# Mutating a minibinder against nucleoid-associated protein GXZ35_07070

The target is nucleoid-associated protein GXZ35_07070, from the Terrabacteria group.

Target sequence: MNQSLMKKIKQMQQEMLETQQEIEQTEFTESAGGVVTVTINGMKHLLRVEIDGNFTIEGPEDVEMLGDMIVAACNQAYRQVEKLTEEKMSKYQALLGGMGSLF

Starting binder sequence: GERERARRAEELRELANEIEERARRLMARFEAAGDTERLLEVKGILLGAKLYRGVINKLQAAGMLGDDMLDFFESALRELMREIMAQ

Here is the predicted structure of the unmutated complex.
Amino acid sequence: MNQSLMKKIKQMQQEMLETQQEIEQTEFTESAGGVVTVTINGMKHLLRVEIDGNFTIEGPEDVEMLGDMIVAACNQAYRQVEKLTEEKMSKYQALLGGMGSLF
Amino acid sequence: GERERARRAEELRELANEIEERARRLMARFEAAGDTERLLEVKGILLGAKLYRGVINKLQAAGMLGDDMLDFFESALRELMREIMAQ
């Protein structure tokens, strides 16, 4: 009787763990300004920054703009991690005390 | 009886809370150290503790948290505590 419920709880734990690990290993690629492309994983670790070889620096404002574009692309990628996490983990939300409590 | 089961449920919630506290401290250490493998392991323990506390709460609210389910959660949470302590 309760053995079936116990088995379902263990299965849910395993599914939740596997889903979170899949999210964290997923790569997210985002671009800014048509110049910068960044790739992060679902752990929000920055993996690559690619800068268009045709981008030219004519003064210090261009260097600052490049940095701002990197930040913008990273923030876009972070939002995609959060969006995928919500999509995949929302069914566990009530048991886990809301999406913010996941990590 | 009913009072004893309610007390056991509270004790198991406190155990889950302690597992989470320890897990979050270890996660901070492993994140700082760049130890991705251990970080993922501890995150799994954290999620397990949160899940078990959530199901305890739901079953208790529904009047379905009997001795056999309490025994199950106690065993599961003690295993998670052993895993976190081994880190």

All structures and binding effects described here are computed by a model, not measured.

## L51F

Problem: Leu51, on the binder's second helix, rests against target Met12, Gln13, Met16 and Leu95. Does L51F push predicted affinity up or down?

Solution: Up. Phe51 keeps those partners and also reaches target Ile9, while binder Lys43 and Leu47 gain packing against target Glu24 and Leu17, respectively. The aromatic ring probably fills this largely hydrophobic patch more completely. This variant becomes the template, the design on which further mutations are made.

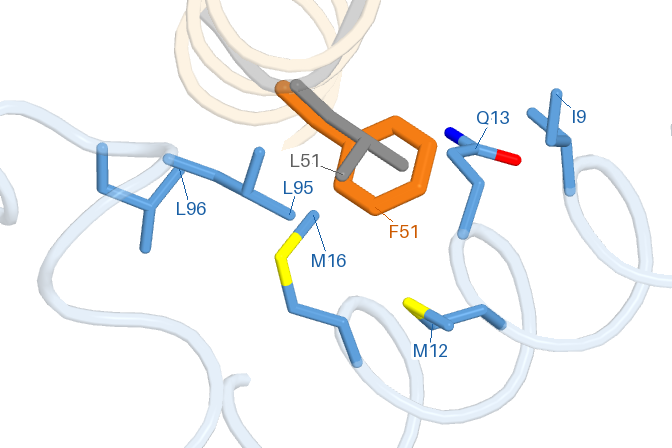
L51F, with the old side chain gray, the new one orange, and target Ile9, Met12, Gln13, Met16, Leu95 and Leu96 blue. Only one of the repeated predictions is pictured each time, with dashes for its possible hydrogen bonds; the text follows the consensus of the predictions, so the two can differ.

## K43T/G48S

Problem: Binder Lys43 forms a salt bridge with target Glu24, and binder Gly48 only grazes target Gln13. What does K43T/G48S do to binding?

Solution: It enhances predicted binding, and both mutations join the template. Thr43 trades the salt bridge for contact with target Phe103, and Ser48 hydrogen-bonds to Gln13. Binder Leu47 now reaches target Leu102, and binder Lys50 lies against target Leu96 and hydrogen-bonds to its backbone. Closer engagement of the target's C-terminal end may help, though neither mutation can be credited alone.

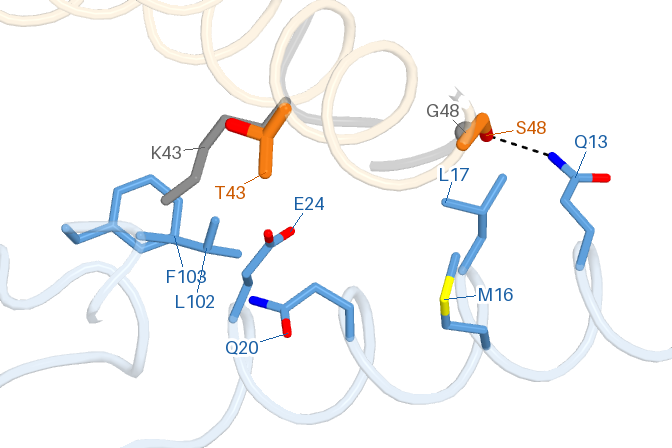
K43T/G48S with nearby target residues, including Gln13, Glu24, Leu102 and Phe103.

## F51N

Problem: Binder Phe51 sits among target Ile9, Met12, Gln13, Met16 and Leu95. What's the verdict on F51N?

Solution: Unfavourable, with far weaker predicted binding, so the template keeps Phe51. The variant cannot be placed reliably on the target. A small polar amide is presumably a poor substitute for a ring among so many nonpolar side chains.

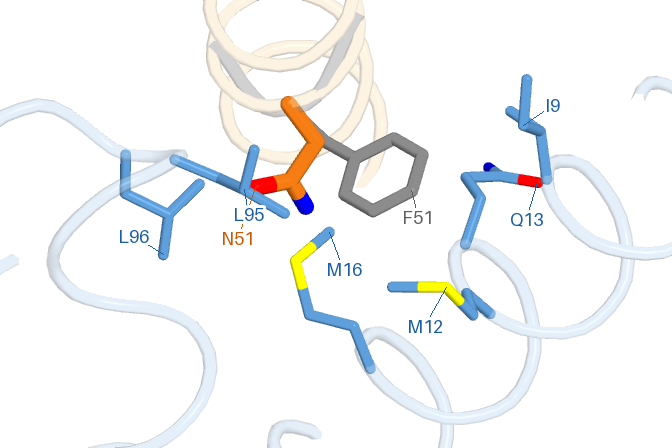
F51N laid onto the template's pose, with target Ile9, Met12, Gln13, Met16, Leu95 and Leu96.

## D68N

Problem: Asp68, on the binder's third helix, hydrogen-bonds to target Asn2 and touches target Met6. Is the D68N variant expected to keep, gain or lose binding?

Solution: Likely to keep it, and the template is unchanged. Asn68 only brushes those two residues, which suggests that neither the charge nor the hydrogen bond contributes much.

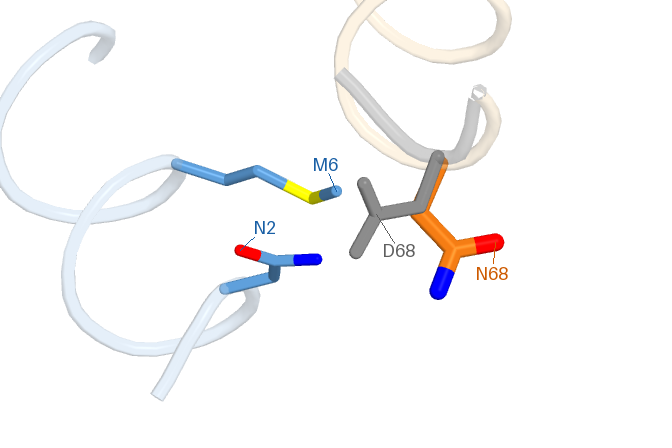
D68N beside target Asn2 and Met6.

## V55L

Problem: Binder Val55 leans on target Ile9 and Leu95. Does predicted binding rise after V55L?

Solution: No, it stays about flat, and Val55 remains. Leu55 touches the same pair, but binder Tyr52 and Phe73 lose contact with Ile9. The longer side chain seems to displace its neighbours for no net benefit.

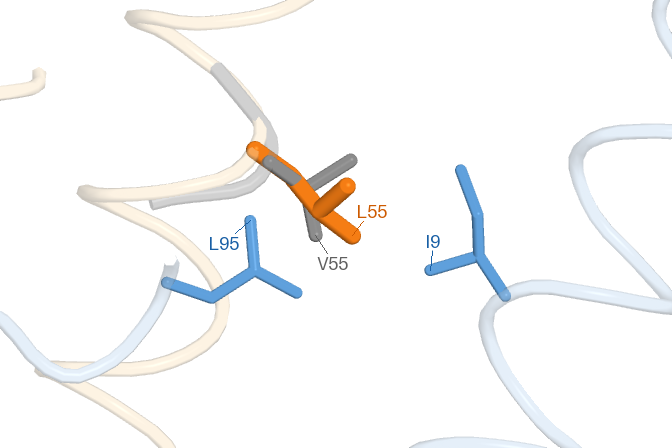
V55L beside target Ile9 and Leu95.

## G54S/D68L

Problem: Binder Gly54 lies just within reach of target Leu95, and binder Asp68 contacts target Asn2 and Met6. Would G54S/D68L be worth keeping?

Solution: No, predicted binding declines sharply. No dependable bound structure emerges, so contacts cannot explain the loss. Serine may crowd position 54, leucine may suit position 68 poorly, or both may contribute.

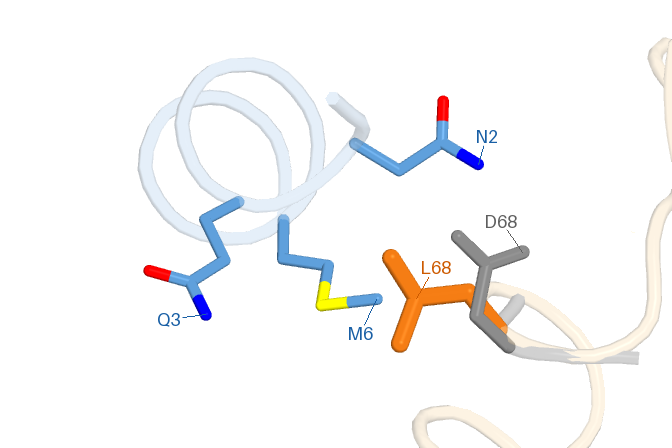
D68L, from the double variant laid onto the template's pose, with target Asn2, Gln3 and Met6.

## G54V

Problem: Lacking a side chain, binder Gly54 hardly meets target Leu95. Does G54V move modelled affinity up or down?

Solution: Down, so glycine stays. Val54 and binder Phe51 both contact target Leu96, but binder Leu47 and Lys50 lose their hold on it, including the backbone hydrogen bond. Glycine probably leaves room for Leu96 to settle against the helix.

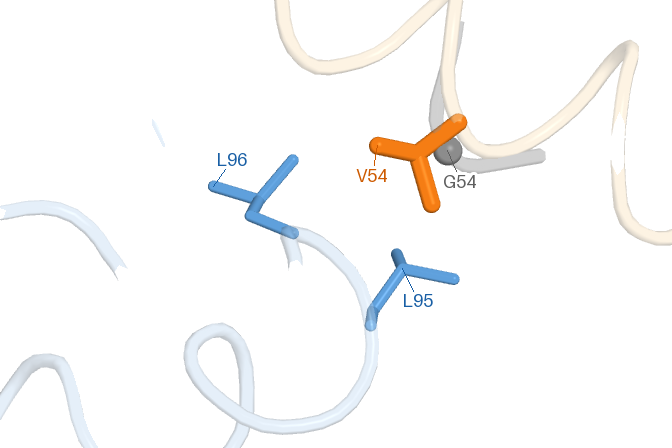
G54V beside target Leu95 and Leu96.

## D68G

Problem: Binder Asp68 lies against target Asn2 and Met6, with a hydrogen bond to the former. How does D68G affect binding?

Solution: It leaves predicted binding essentially unchanged and is not adopted. Gly68 retains only a faint contact with Met6. As with D68N, the aspartate's interactions appear dispensable.

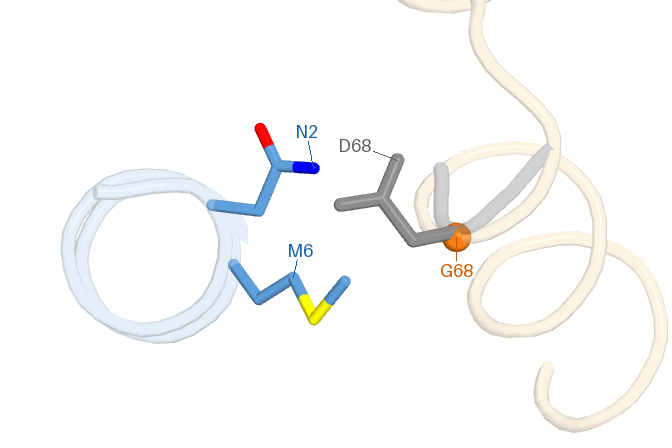
D68G beside target Asn2 and Met6.

## E31G/L40W

Problem: Glu31, on the binder's first helix, hydrogen-bonds to target His45, and binder Leu40 sits against target Glu24 and Met43. What's the verdict on E31G/L40W?

Solution: Unfavourable, with weaker computed binding, and the template stands. Gly31 has no stable target contact. Trp40 leaves Met43, touches target Gln21 and hydrogen-bonds to Glu24, while binder Thr36 picks up His45. The cost could come from the lost contacts or from glycine's tendency to destabilize helices; the two mutations' effects cannot be separated.

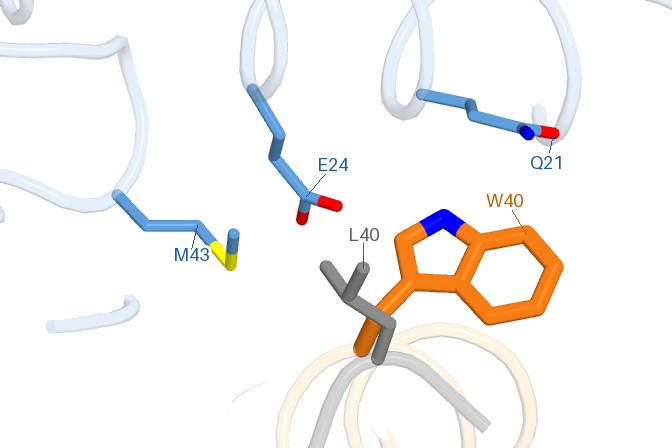
L40W with target Gln21, Glu24 and Met43.

## L39E

Problem: In the template, binder Leu39 touches target Phe103. Is the L39E variant expected to keep, gain or lose binding?

Solution: Likely to lose binding, so Leu39 stays. Glu39 leaves Phe103 for target Met43 and hydrogen-bonds to target His45, while binder Glu31 loses its own bond to that histidine. The variant apparently gives up a hydrophobic contact just to exchange one hydrogen bond for another.

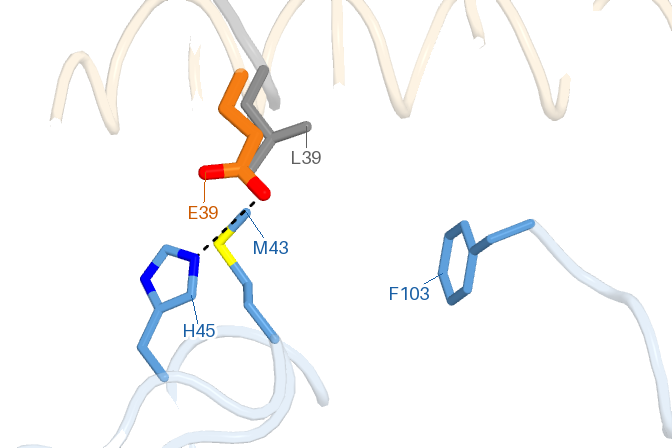
L39E with target Met43, His45 and Phe103.

## E31K/L47F

Problem: Binder Glu31 hydrogen-bonds to target His45, and binder Leu47 nestles among target Leu17, Gln20, Leu96 and Leu102. Does predicted binding rise after E31K/L47F?

Solution: No, it falls, and neither mutation is kept. Lys31 loses the bond and only skims target Phe103. Phe47 retains Gln20 and Leu102 but loses Leu17 and Leu96. A rigid ring may fit this site less well than leucine, although the charge reversal at position 31 could also be responsible.

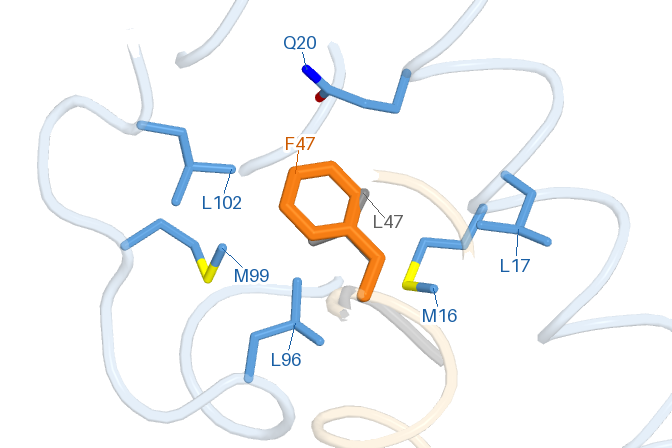
L47F with target Met16, Leu17, Gln20, Leu96, Met99 and Leu102.

## M64F

Problem: Met64, in a binder loop, makes marginal contact with target Leu5. Would M64F be worth keeping?

Solution: Not especially; predicted binding barely changes, and Met64 stays. Phe64 finds no lasting partner on the target, so the position is probably too peripheral for a ring to help.

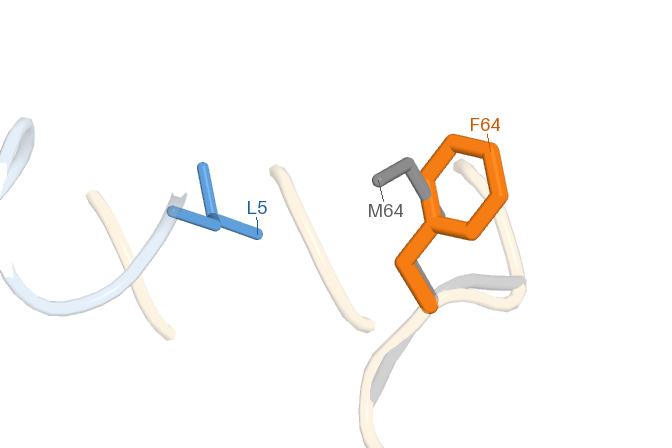
M64F with target Leu5.

## T43K/F73L

Problem: Binder Thr43 contacts target Phe103, and binder Phe73 contacts target Ile9. Does T43K/F73L push predicted affinity up or down?

Solution: Down, leaving the template as it is. Lys43 regains its salt bridge to target Glu24 but leaves Phe103, and Leu73 has no stable target contact. Binder Lys50 exchanges its backbone bond to target Leu96 for contact with target Ser101, and binder Glu31 and Leu47 let go of target His45 and Leu102, respectively. A new bond from binder Tyr52 to target Gln13 and packing of binder Met69 against Ile9 apparently do not compensate. Lysine at 43 may disfavour the template's grip on the target's tail, but F73L could contribute too.

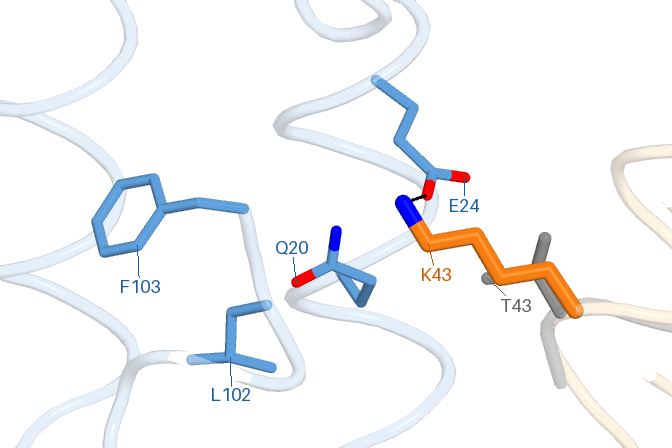
T43K with target Gln20, Glu24, Leu102 and Phe103.

## S48H/K50L

Problem: Binder Ser48 hydrogen-bonds to target Gln13, and binder Lys50 holds target Leu96 through packing and a backbone hydrogen bond. What does S48H/K50L do to binding?

Solution: It severely impairs predicted binding and is discarded. His48 still bonds to Gln13 and also touches target Leu17. Leu50, whose side chain cannot hydrogen-bond, moves to target Met99. Binder Leu47, Tyr52 and Leu59 lose target Leu102, Ile9 and Leu5, respectively. Bulk at 48, the missing bond at 50, or both may loosen packing along the helix.

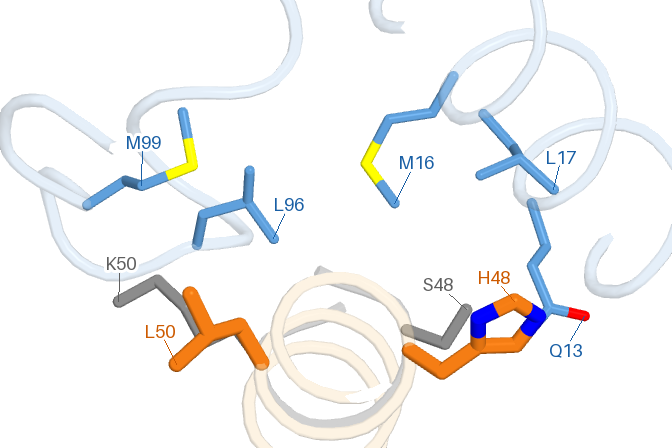
S48H/K50L with target Gln13, Met16, Leu17, Leu96 and Met99.

## F72R

Problem: Phe72, on the binder's third helix, covers target Met6 and Ile9. What's the verdict on F72R?

Solution: Unfavourable, with much weaker modelled binding, so Phe72 stays. Arg72 merely grazes target Met1, and binder Leu47, Tyr52 and Leu59 again lose target Leu102, Ile9 and Leu5. A charged group probably cannot replace the ring that anchors this hydrophobic patch.

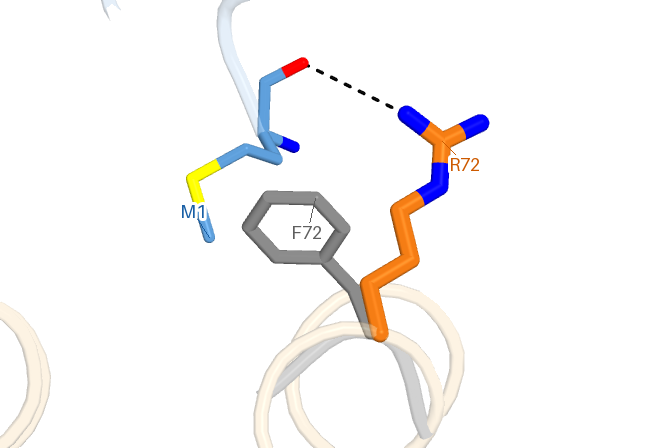
F72R near target Met1, with the template binder laid onto the new pose.

## F51I

Problem: The ring of binder Phe51 spans target Ile9, Met12, Gln13, Met16 and Leu95. Is the F51I variant expected to keep, gain or lose binding?

Solution: Likely to lose a great deal, so it is set aside. Ile51 misses Ile9 while keeping the other partners, and binder Leu47 loses target Leu96. Leucine also falls short of Ile9, so the site seems to reward phenylalanine's reach and shape as well as its hydrophobicity.

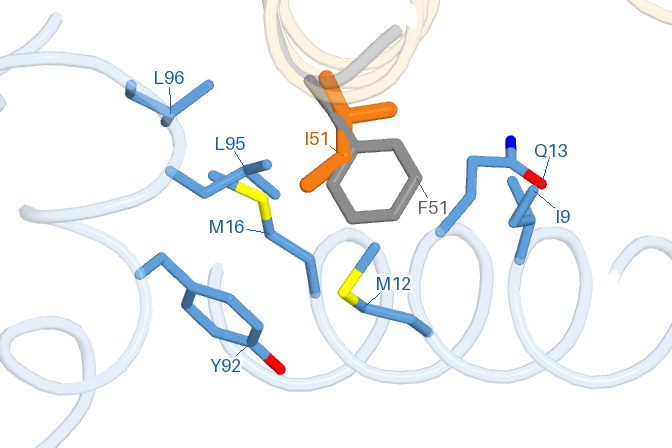
F51I with target Ile9, Met12, Gln13, Met16, Tyr92, Leu95 and Leu96.

## S48W

Problem: The small side chain of binder Ser48 hydrogen-bonds to target Gln13. Does predicted binding rise after S48W?

Solution: No, it falls steeply, and Ser48 remains. Trp48 touches target Gln13, Met16, Leu17 and Met89 and hydrogen-bonds to target Gln20, but the binder sits in a different pose. The indole is probably too large for the original fit, so its new contacts come at the expense of the wider interface.

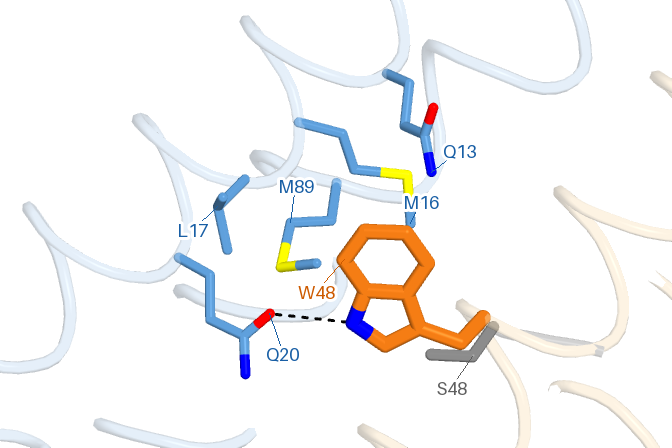
S48W with target Gln13, Met16, Leu17, Gln20 and Met89, the template binder laid onto the new pose.

## G54I

Problem: Binder Gly54 has only a glancing contact with target Leu95. Would G54I be worth keeping?

Solution: No, predicted binding declines. Ile54 reaches target Leu96, Met99 and Leu102, and its binder neighbours gain some contacts. However, binder Leu47 loses Leu96, binder Lys50 loses its backbone bond to it, and binder Thr36 leaves target Met43. As with valine, filling this space seems to disturb how Leu96 sits.

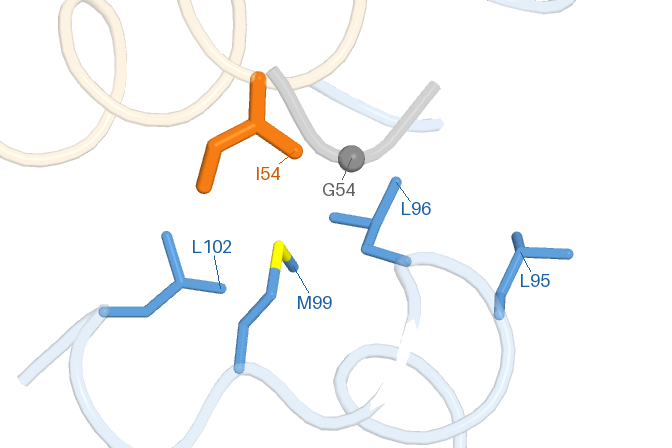
G54I with target Leu95, Leu96, Met99 and Leu102.

## What the predictions favour

The best design is K43T/G48S/L51F. It is predicted to bind far better than the starting binder, and its interface is modelled with confidence.

Final binder sequence: GERERARRAEELRELANEIEERARRLMARFEAAGDTERLLEVTGILLSAKFYRGVINKLQAAGMLGDDMLDFFESALRELMREIMAQ

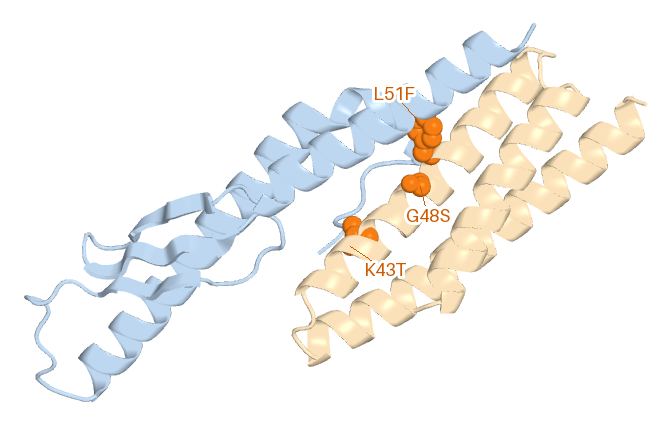
The final complex, with the target pale blue, the binder pale orange and the side chains that differ from the start as orange spheres.

The predictions favour a hydrophobic face on the binder's second and third helices. Phe51 and Phe72 appear to anchor it, meeting target Ile9 and the surrounding methionines. Leu39 is worth retaining against target Phe103. Binder Leu47 and Phe73 also look useful, though that evidence comes only from paired mutations.

Around these anchors, the favoured binder has small side chains and well-placed hydrogen bonds: Gly54 leaves room for target Leu96, Ser48 bonds to target Gln13, Thr43 meets target Phe103, and Lys50 bonds to the Leu96 backbone. The individual contributions of Thr43 and Lys50 remain uncertain, as do those of binder Glu31 and Leu40. The binder tolerates leucine at 55, phenylalanine at 64, and asparagine or glycine at 68, without predicted gain.

The changes to avoid are bulk at binder positions 48 and 54, glutamate at 39, arginine at 72, and smaller or polar residues at 51. Extra contacts at one position tend not to improve predicted binding when they displace those of its neighbours.